The target is the cell division control protein 45 homolog from Saccharolobus solfataricus.

Target sequence: MVKRNSKEIVMEVFLGEPNNQEIREVVRNVYSKDNLCLSAYYSIEPILFSFIISKNTKNSFTLSFIPEECETQIRLDANGKWIIDNKKKYFLGQNSFCSYLPITAEDVLPIVSCIITSTILDRRSLSEWELETIREMEKFDMTIEKNLKIPAYKTLPAFLSLMFSLDPYIPGISGNRENAISLIREVNASEISKLEDLNESQLNTLLFRIISTIVKENPKFTRDDIITDRFFYLDYDILELAFSLIYSFDTIGSNEILQFVLSSSYAEALISRFRQTLSKGFSINSIENKQSYYIVETSNLTSPLLAQIILLQLQKIRRDKMIVIRDNDRLFTSRFFIPSVKKEGLIKIDDRVKNLIGI

Starting nanobody, numbered sequentially along the chain: EVQLVESGGGLVKPGGSLRLSCAASGFTFSSYAMAWFRQAPGKEREFVSAIESGGSTTYADSVKGRFTISRDNAKNSLYLQMNSLRAEDTAVYYCVTNTHEIGDRITLRWGQGTLVTVSS

Predicted complex (target, then binder):
């Protein structure tokens, strides 16, 4: 068996903060390799990190989802995130792997998107290190401001921004065009008004209504959960882009992430696809809590990972079981929840899969 | 073994045209996305264009409208038609494939490059 318990060793070595400069140095060394084999777990953050590095490899790059196959590894355990290189381990705490990448003009968008995606999936705030890393991007015209945690609040009609909000999920409003329009009318704004154009009285009334609605499902929700740091680059709202990436990653697969890393203009396709999907409206109709999974009945919400993000903030599930979507008698999940099936995108729950996962 | 061999580079005057080719072997070419990257002297490697196995294309903003990527699956070949060439297009052009092993591994392989020089 294990000689000394792993928690005791980790606590002694990593009782303090990550050594950010040492980690940045090891990432630079990995970044500069001509041939790189990198082992990672199946999630969007390690995949984004790996593909950004792959642009600099001269000869060959392999991303492996086979544990420990490569000498360079990015890992996640109960204590946090780790980089392993040449048998040495480096603890990152909860910081995104992408926060240690060299920042170049062509990689600003993938890097900041990776960091923000990491915070969404981990259900955490940015660390001080991560925020400092994003602030270094201001020299490339990154815009940082404290404002509404509502997607595209500067550019879309306010009712669409509200309809498209998944974090926070606004019960009765998110995914509901008619109710989103009614709410904007209730604060005496036109349907074509942007959230950015609201005066202080209209904004305060709107925030009161949103918070009042959310508190019914999550009593701990506060103004601080909806007024946060917001990041913009090349007119992209990074929060909206991060959700667009999560959607396409979960429903289609890692090739969508590679295309985005290869060309920043692919962000337009990601955002357009996500907006088109959300504009049809969606709903979460019911949840069944089974022994080894949740069955979530939805209309037009096809990403099991996005459903998890919504339901965790509503406190209707725990992060202990996979999500199975039921939509019009179709049962499916995604590779994020059953990576051992080795198929990307949505995975139909048929008899073979039921046997593999014990249902 | 995966091999990518670029050809078609050379010296051309501004406003001129070149067609680059990439001969591929060692894998099922038709199943994988292909891309072109370039590296100018003293600069980092940058994306130029990509084409999916299904034919969908993507271009860097700096080359849109001037460059056209295509593939011929019967000949295991990738092409880049470069029109209206400018001095800033001077670079070594690299062919790359994503030999995506669905499930366990994603592997990128690069060619040796072909030099394009655009000068008066």
């Amino acid at each position: 068996m294990v000689k000394r318990n792993s928690k005791e060793i980790v606590m002694e070595v990593f009782l303090g903060e990550p050594n950010n400069q040492e980690i940045r140095e090891v990432v630079r060394n990995v970044y500069s390799k001509d041939n790189l084999c990198l082992s990672a777990y199946y999630s969007i953050e390690p995949i984004l990190f790996s593909f950004i590095i792959s642009k600099n490899t001269k000869n060959s790059f392999t991303l492996s989802f086979i544990p420990e196959e490569c000498e360079t590894q990015i890992r996640l355990d109960a204590n946090g995130k780790w980089i392993i290189d040449n048998k040495k381990k480096y603890f990152l705490g909860q910081n995104s792997f992408c926060s240690y990448l060299p920042i170049t003009a062509e990689d600003v968008l993938p890097i900041v998107s990776c960091i923000i995606t990491s915070t969404i999936l981990d259900r955490r705030s940015l660390s001080e290190w991560e925020l400092e890393t994003i602030r270094e991007m201001e020299k490339f015209d990154m815009t940082i401001e404290k404002n509404l945690k509502i997607p595209a609040y500067k550019t879309l009609p306010a009712f669409l921004s509200l309809m498209f909000s998944l974090d926070p999920y606004i019960p009765g409003i998110s995914g509901n065009r008619e109710n989103a329009i009614s709410l904007i009318r209730e604060v005496n704004a036109s349907e074509i008004s942007k959230l950015e154009d609201l005066n202080e009285s209209q904004l305060n009334t709107l925030l009161f209504r949103i918070i009042s609605t959310i508190v019914k499902e999550n009593p701990k929700f506060t103004r601080d959960d909806i007024i946060t740091d917001r990041f913009f680059y090349l007119d992209y709202d990074i929060l909206e882009l991060a959700f667009s990436l999560i959607y396409s990653f979960d429903t289609i697969g890692s090739n969508e992430i590679l295309q985005f890393v290869l060309s920043s203009s692919y962000a337009e396709a990601l955002i357009s696809r996500f907006r088109q999907t959300l504009s049809k409206g969606f709903s979460i109709n019911s949840i069944e809590n089974k022994q080894s999974y949740y069955i979530v009945e939805t209309s037009n919400l096809t990403s099991p990972l996005l459903a998890q993000i919504i339901l965790l903030q509503l406190q209707k599930i725990r992060r202990d079981k996979m999500i199975v979507i039921r939509d019009n008698d179709r049962l499916f999940t995604s590779r994020f929840f059953i990576p051992s099936v080795k198929k990307e995108g949505l995975i139909k729950i048929d008899d073979r899969v039921k046997n593999l996962i014990g249902i | 073994e995966v091999q990518l061999v670029e050809s078609g580079g050379g010296l051309v005057k501004p406003g001129g045209s070149l067609r680059l080719s990439c001969a591929a072997s060692g894998f099922t070419f038709s199943s994988y996305a292909m891309a072109w990257f370039r590296q100018a002297p003293g600069k980092e490697r940058e994306f130029v264009s990509a084409i999916e196995s299904g034919g969908s294309t993507t271009y860097a903003d700096s080359v849109k409208g001037r460059f056209t990527i295509s593939r011929d699956n019967a000949k295991n070949s990738l092409y880049l038609q470069m029109n209206s060439l400018r001095a800033e297009d001077t670079a070594v052009y690299y062919c790359v494939t994503n030999t995506h092993e669905i499930g366990d591994r994603i592997t990128l392989r690069w060619g040796q490059g072909t030099l394009v020089t655009v000068s008066s």

Every structure and every effect on binding described here is computed rather than measured.

## Step 1: G103R

The starting design is the first template. G103R replaces a glycine in the binder's CDR3 loop whose backbone hydrogen-bonds to target Arg335. The predicted change in binding is a decrease.

The variant cannot be placed reliably on the target, so there are no new contacts to read. Arginine may be repelled by Arg335, or the loop may need glycine's flexibility. The template keeps Gly103.

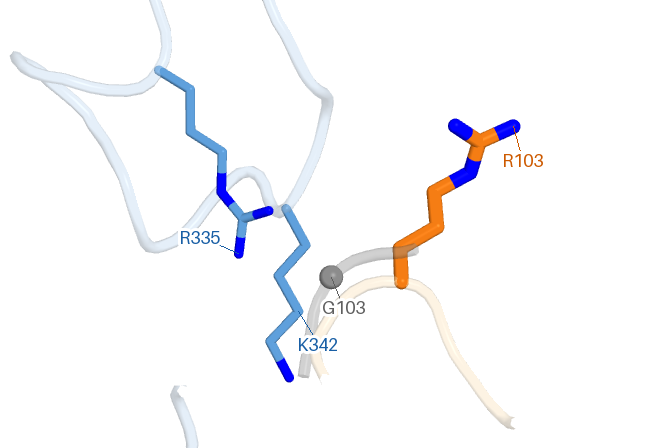
G103R is shown with the old residue in gray, the new one in orange, and target Arg335 and Lys342 in blue. In every panel, a dashed line is a polar contact in that particular model; the text goes by what most predictions agree on, which may be fewer bonds.

## Step 2: R105M and T107Y

In CDR3, Arg105 forms a salt bridge with target Glu69 and lies against Thr62 and Ser64, while Thr107 hydrogen-bonds to target Thr62. Together, R105M and T107Y are expected to leave the binder holding far less tightly.

Again the binder's placement is uncertain. Losing both polar interactions is a plausible cause, as is tyrosine's bulk, but the edits cannot be judged separately. Neither is kept.

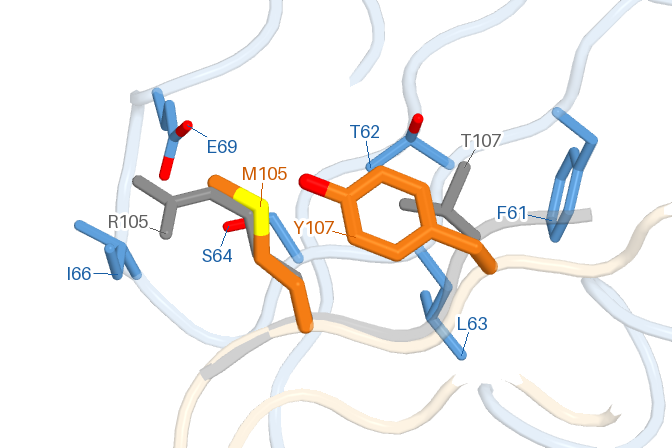
R105M and T107Y appear beside target Thr62, Ser64, Glu69 and their neighbours.

## Step 3: A35H and N98T

Ala35 in CDR1 has no consistent contact with the target, and Asn98 in CDR3 rests on target Leu258. If the template receives A35H and N98T, it is predicted to bind far more strongly.

His35 now reaches target Leu262, and Thr98 stays against Leu258. Elsewhere, binder Trp110 gains contact with target Lys55, and binder Glu44 no longer sits near the like charge of target Glu106, though binder Glu52 loses its hydrogen bond to target Gln259. Better cover of the two helical leucines may explain the gain, but neither edit can be credited alone. Both enter the template.

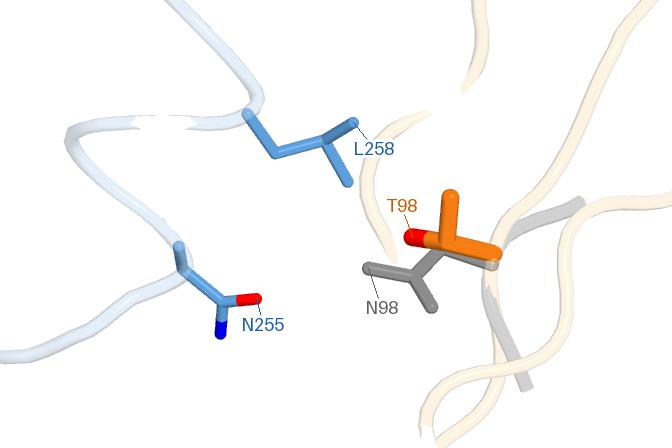
N98T is shown with target Asn255 and Leu258.

## Step 4: H35K

H35K swaps the ring lying on target Leu262 for a flexible, positively charged chain. The computed effect is a decrease in binding.

Lys35 hydrogen-bonds to target Asn255 but leaves Leu262, and binder Arg45 loses its bond to the backbone of target Thr57. A new hydrogen bond apparently does not repay these losses. His35 stays.

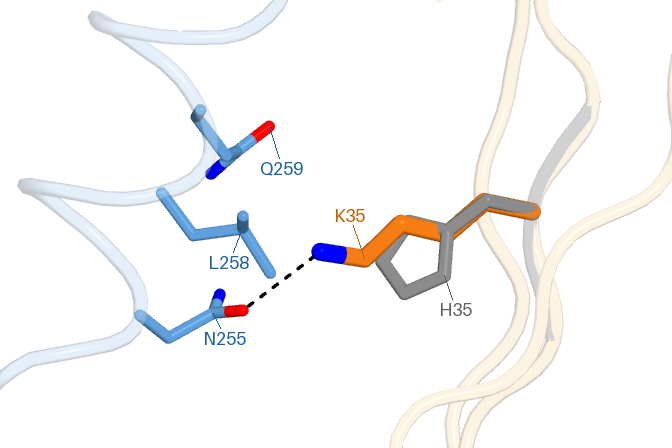
H35K is shown near target Asn255, Leu258 and Gln259, with the old binder superimposed on the new pose.

## Step 5: I102F

Ile102 in CDR3 only grazes target Lys342. According to the prediction, I102F leaves the binder attached more tightly.

Phe102 grazes the same lysine, so the contacts do not explain the improvement. The edit joins the template.

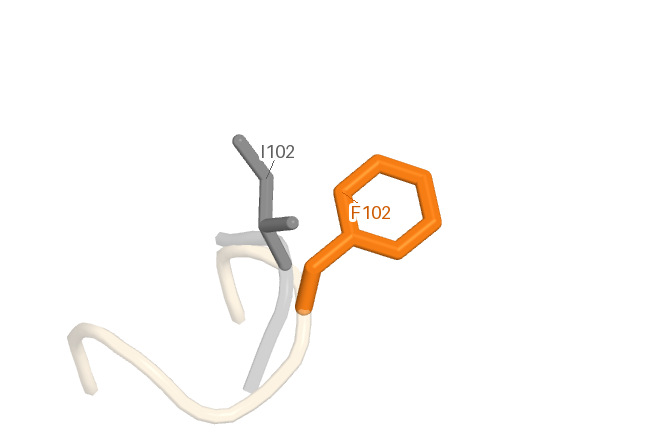
I102F is shown with no target residue near enough to draw.

## Step 6: T107V

T107V keeps threonine's branched shape but removes the hydroxyl that bonds to target Thr62. With this edit, the binder is predicted to bind about as strongly as before.

Val107 rests against Thr62, and binder His35 gains a hydrogen bond to target Gln259. The hydroxyl seems dispensable when a side chain of similar size takes its place. The template retains Thr107.

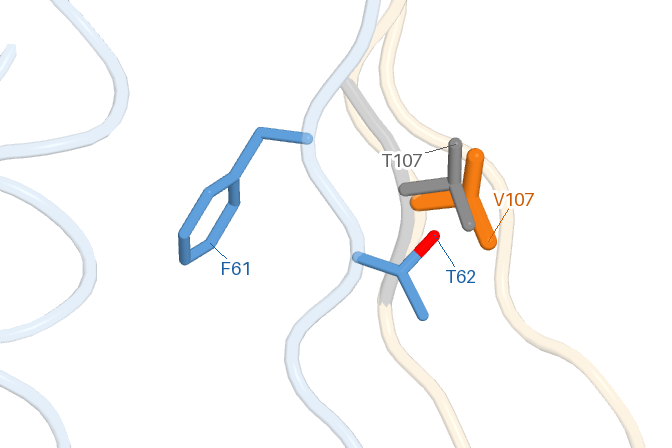
T107V appears next to target Phe61 and Thr62.

## Step 7: H100L

His100 in CDR3 makes only glancing contact with target Asn255, and H100L makes this position nonpolar. The predicted change in binding is a large decrease.

Leu100 finds no stable partner, and binder Glu44 is again close to target Glu106. Leucine may be poorly suited to these polar surroundings, so even a lightly contacting position can matter. The edit is dropped.

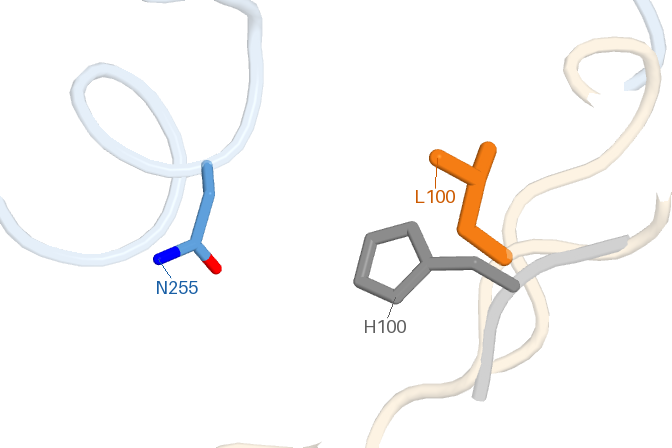
H100L is shown beside target Asn255.

## Step 8: H100Y

H100Y replaces the same histidine, at the edge of target Asn255, with a larger ring bearing a hydroxyl. In the model, this leaves the binder holding about as tightly.

Tyr100 both lies against Asn255 and hydrogen-bonds to it, while binder Leu108 gains contact with target Leu262 and loses Ser54. A polar group may be why tyrosine is tolerated where leucine is not, but the added contacts bring no net gain. The template is unchanged.

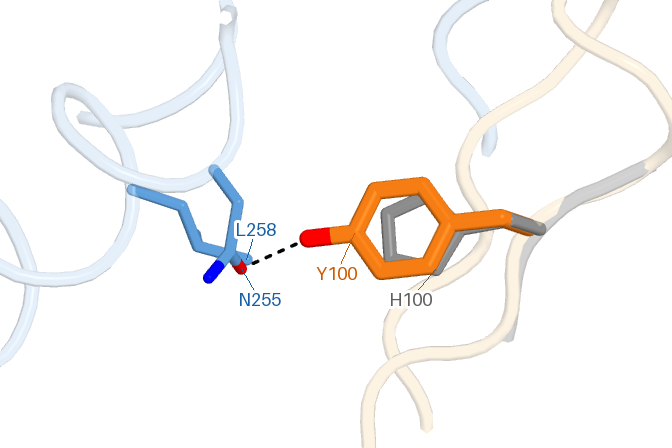
H100Y is shown with target Asn255 and Leu258.

## Step 9: H100Q

H100Q exchanges the histidine near target Asn255 for a flexible, neutral amide. Edited this way, the binder is expected to bind with much the same strength.

Gln100 just reaches target Glu344, and binder Glu44 gains a hydrogen bond to target Tyr31. This fits the idea that position 100 needs polarity more than a ring. The edit is not carried forward.

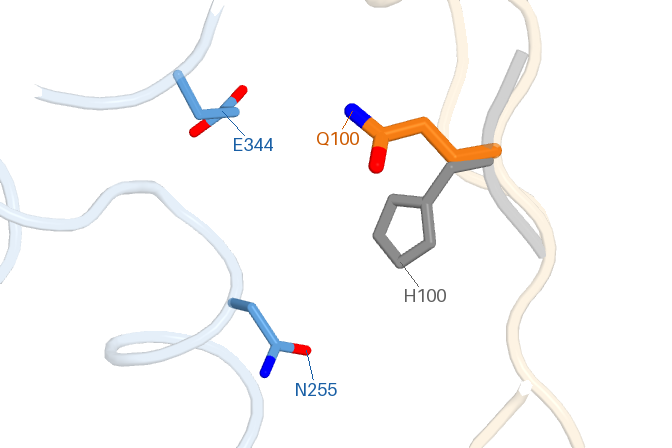
H100Q appears with target Asn255 and Glu344.

## Step 10: L108I

Leu108 in CDR3 nestles among target Ser54, Phe61 and Leu258, and its backbone pairs with that of Phe61. L108I moves the side chain's branch closer to the backbone. The computed result is a decrease in binding.

Ile108 preserves both interactions with Phe61, but touches target Phe51 in place of Ser54 and Leu258. Leucine's shape probably spans this site better, and it stays in the template.

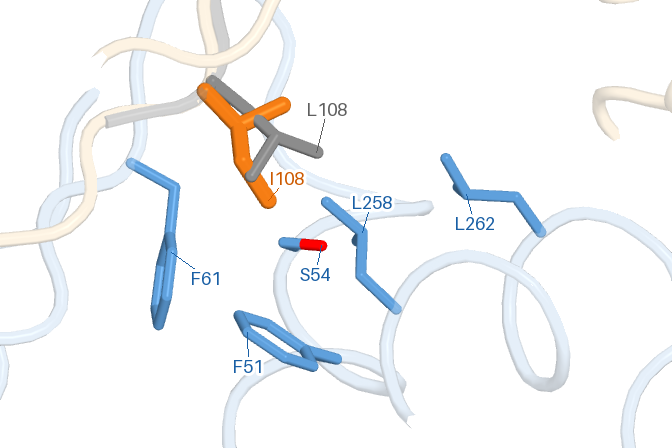
L108I is shown among target Phe51, Ser54, Phe61, Leu258 and Leu262.

## Step 11: H100R

H100R puts a long, positive side chain where histidine brushes target Asn255. It is predicted to leave the binder bound slightly more tightly.

Arg100 forms a salt bridge with target Glu344 and a hydrogen bond with Ser254. Reach and complementary charge likely help, with the cost of shedding water perhaps keeping the gain small. Arg100 enters the template.

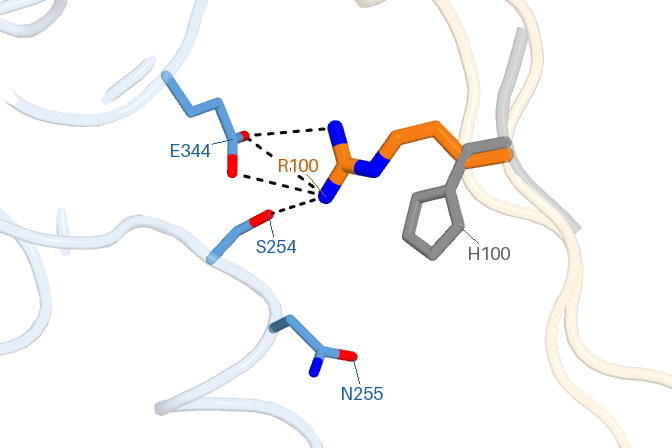
H100R is shown with target Ser254, Asn255 and Glu344.

## Step 12: T98M and L108W

Binder Thr98 and Leu108 both touch target Leu258, and Leu108 also meets Ser54 and pairs with the Phe61 backbone. If both are enlarged, by T98M and L108W, the binder is predicted to bind far less strongly.

The new residues keep those contacts, and Trp108 also leans on Phe61. However, binder His35 loses target Leu262, and binder Arg45 comes near the like charge of target Lys58. The combined bulk may shift the binder, though each edit's share is unknown. Both are discarded.

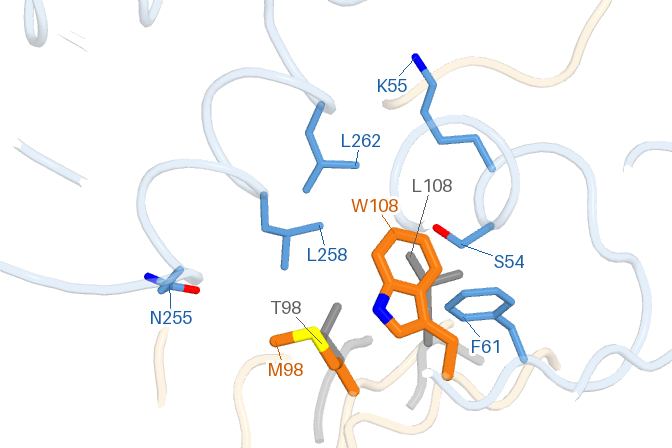
T98M and L108W appear among target residues including Ser54, Phe61, Leu258 and Leu262.

## Step 13: T107L

T107L replaces the threonine hydrogen-bonded to target Thr62 with a longer, nonpolar residue. The modelled change in binding is a decrease.

Leu107 touches Thr62 without the bond, and binder Glu44 moves from target Thr104 toward the negatively charged Glu106. Since valine is tolerated without a hydroxyl, leucine's size or branching is the likelier problem. Thr107 remains.

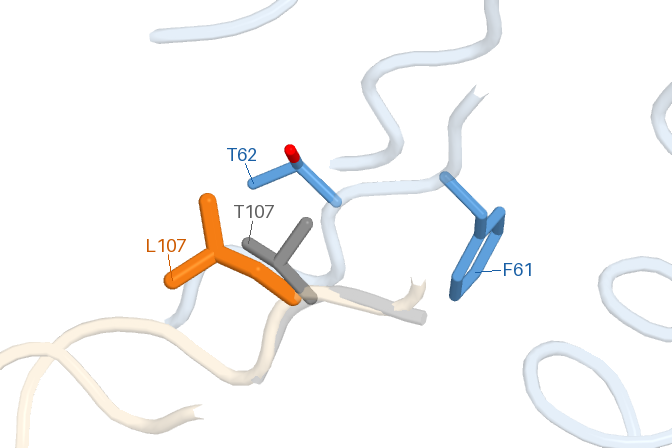
T107L is shown beside target Phe61 and Thr62.

## Step 14: R100Y and T107L

Binder Arg100 engages target Ser254 and Glu344, while Thr107 bonds to target Thr62. R100Y and T107L together are expected to leave the binder holding far less tightly.

Tyr100 hydrogen-bonds to target Asn255, but the salt bridge is gone, and Leu107 only skims target Phe61 and Thr62. Binder Trp110 also loses its backbone pairing with target Asn59. The drop exceeds that for T107L alone, suggesting that replacing arginine adds a cost here. Neither edit is kept.

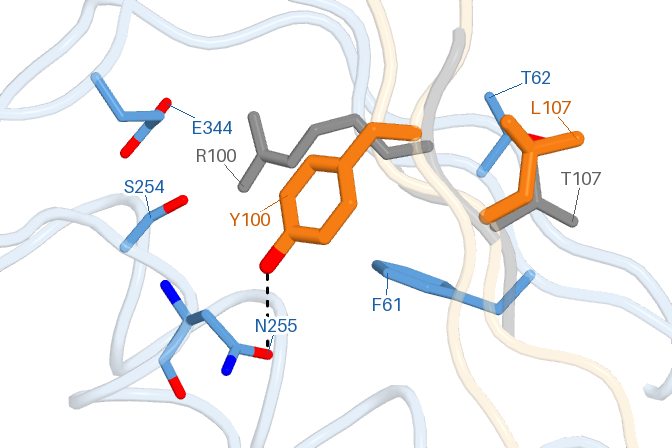
R100Y and T107L appear with target Phe61, Thr62, Ser254, Asn255 and Glu344.

## The final design and what the target favors

The best design overall carries A35H, N98T, H100R and I102F, and is predicted to bind far more strongly than the start, with a confidently modelled interface.

Final sequence: EVQLVESGGGLVKPGGSLRLSCAASGFTFSSYAMHWFRQAPGKEREFVSAIESGGSTTYADSVKGRFTISRDNAKNSLYLQMNSLRAEDTAVYYCVTTTREFGDRITLRWGQGTLVTVSS

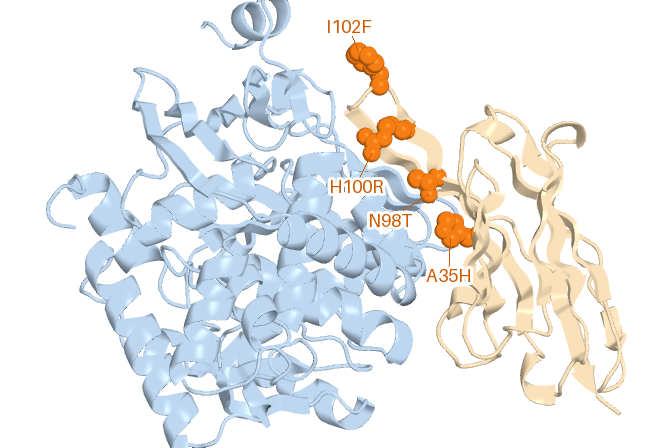
The final complex shows the target in pale blue and the binder in pale orange, with the side chains from A35H, N98T, H100R and I102F as orange spheres.

The predictions favor a binder that runs alongside the target's strand, with Asp104, Ile106, Leu108 and Trp110 pairing backbone to backbone with target Phe65, Leu63, Phe61 and Asn59, respectively. Complementary charges accompany this pairing: binder Asp104, Arg105 and Arg100 meet target Lys342, Glu69 and Glu344, in that order. On the target's neighbouring helix, binder His35 and Phe37 cover Leu262, while Thr98 covers Leu258.

Within the binder, the predictions favor glycine at 103, a small branched residue at 107, leucine at 108, and a side chain able to hydrogen-bond at 100, where arginine has a slight edge. Phenylalanine is preferred to isoleucine at 102 for no evident reason. They disfavor lysine at 35, leucine at 100 or 107, arginine at 103 and isoleucine at 108, as well as combining Met105 with Tyr107 or enlarging 98 and 108 together.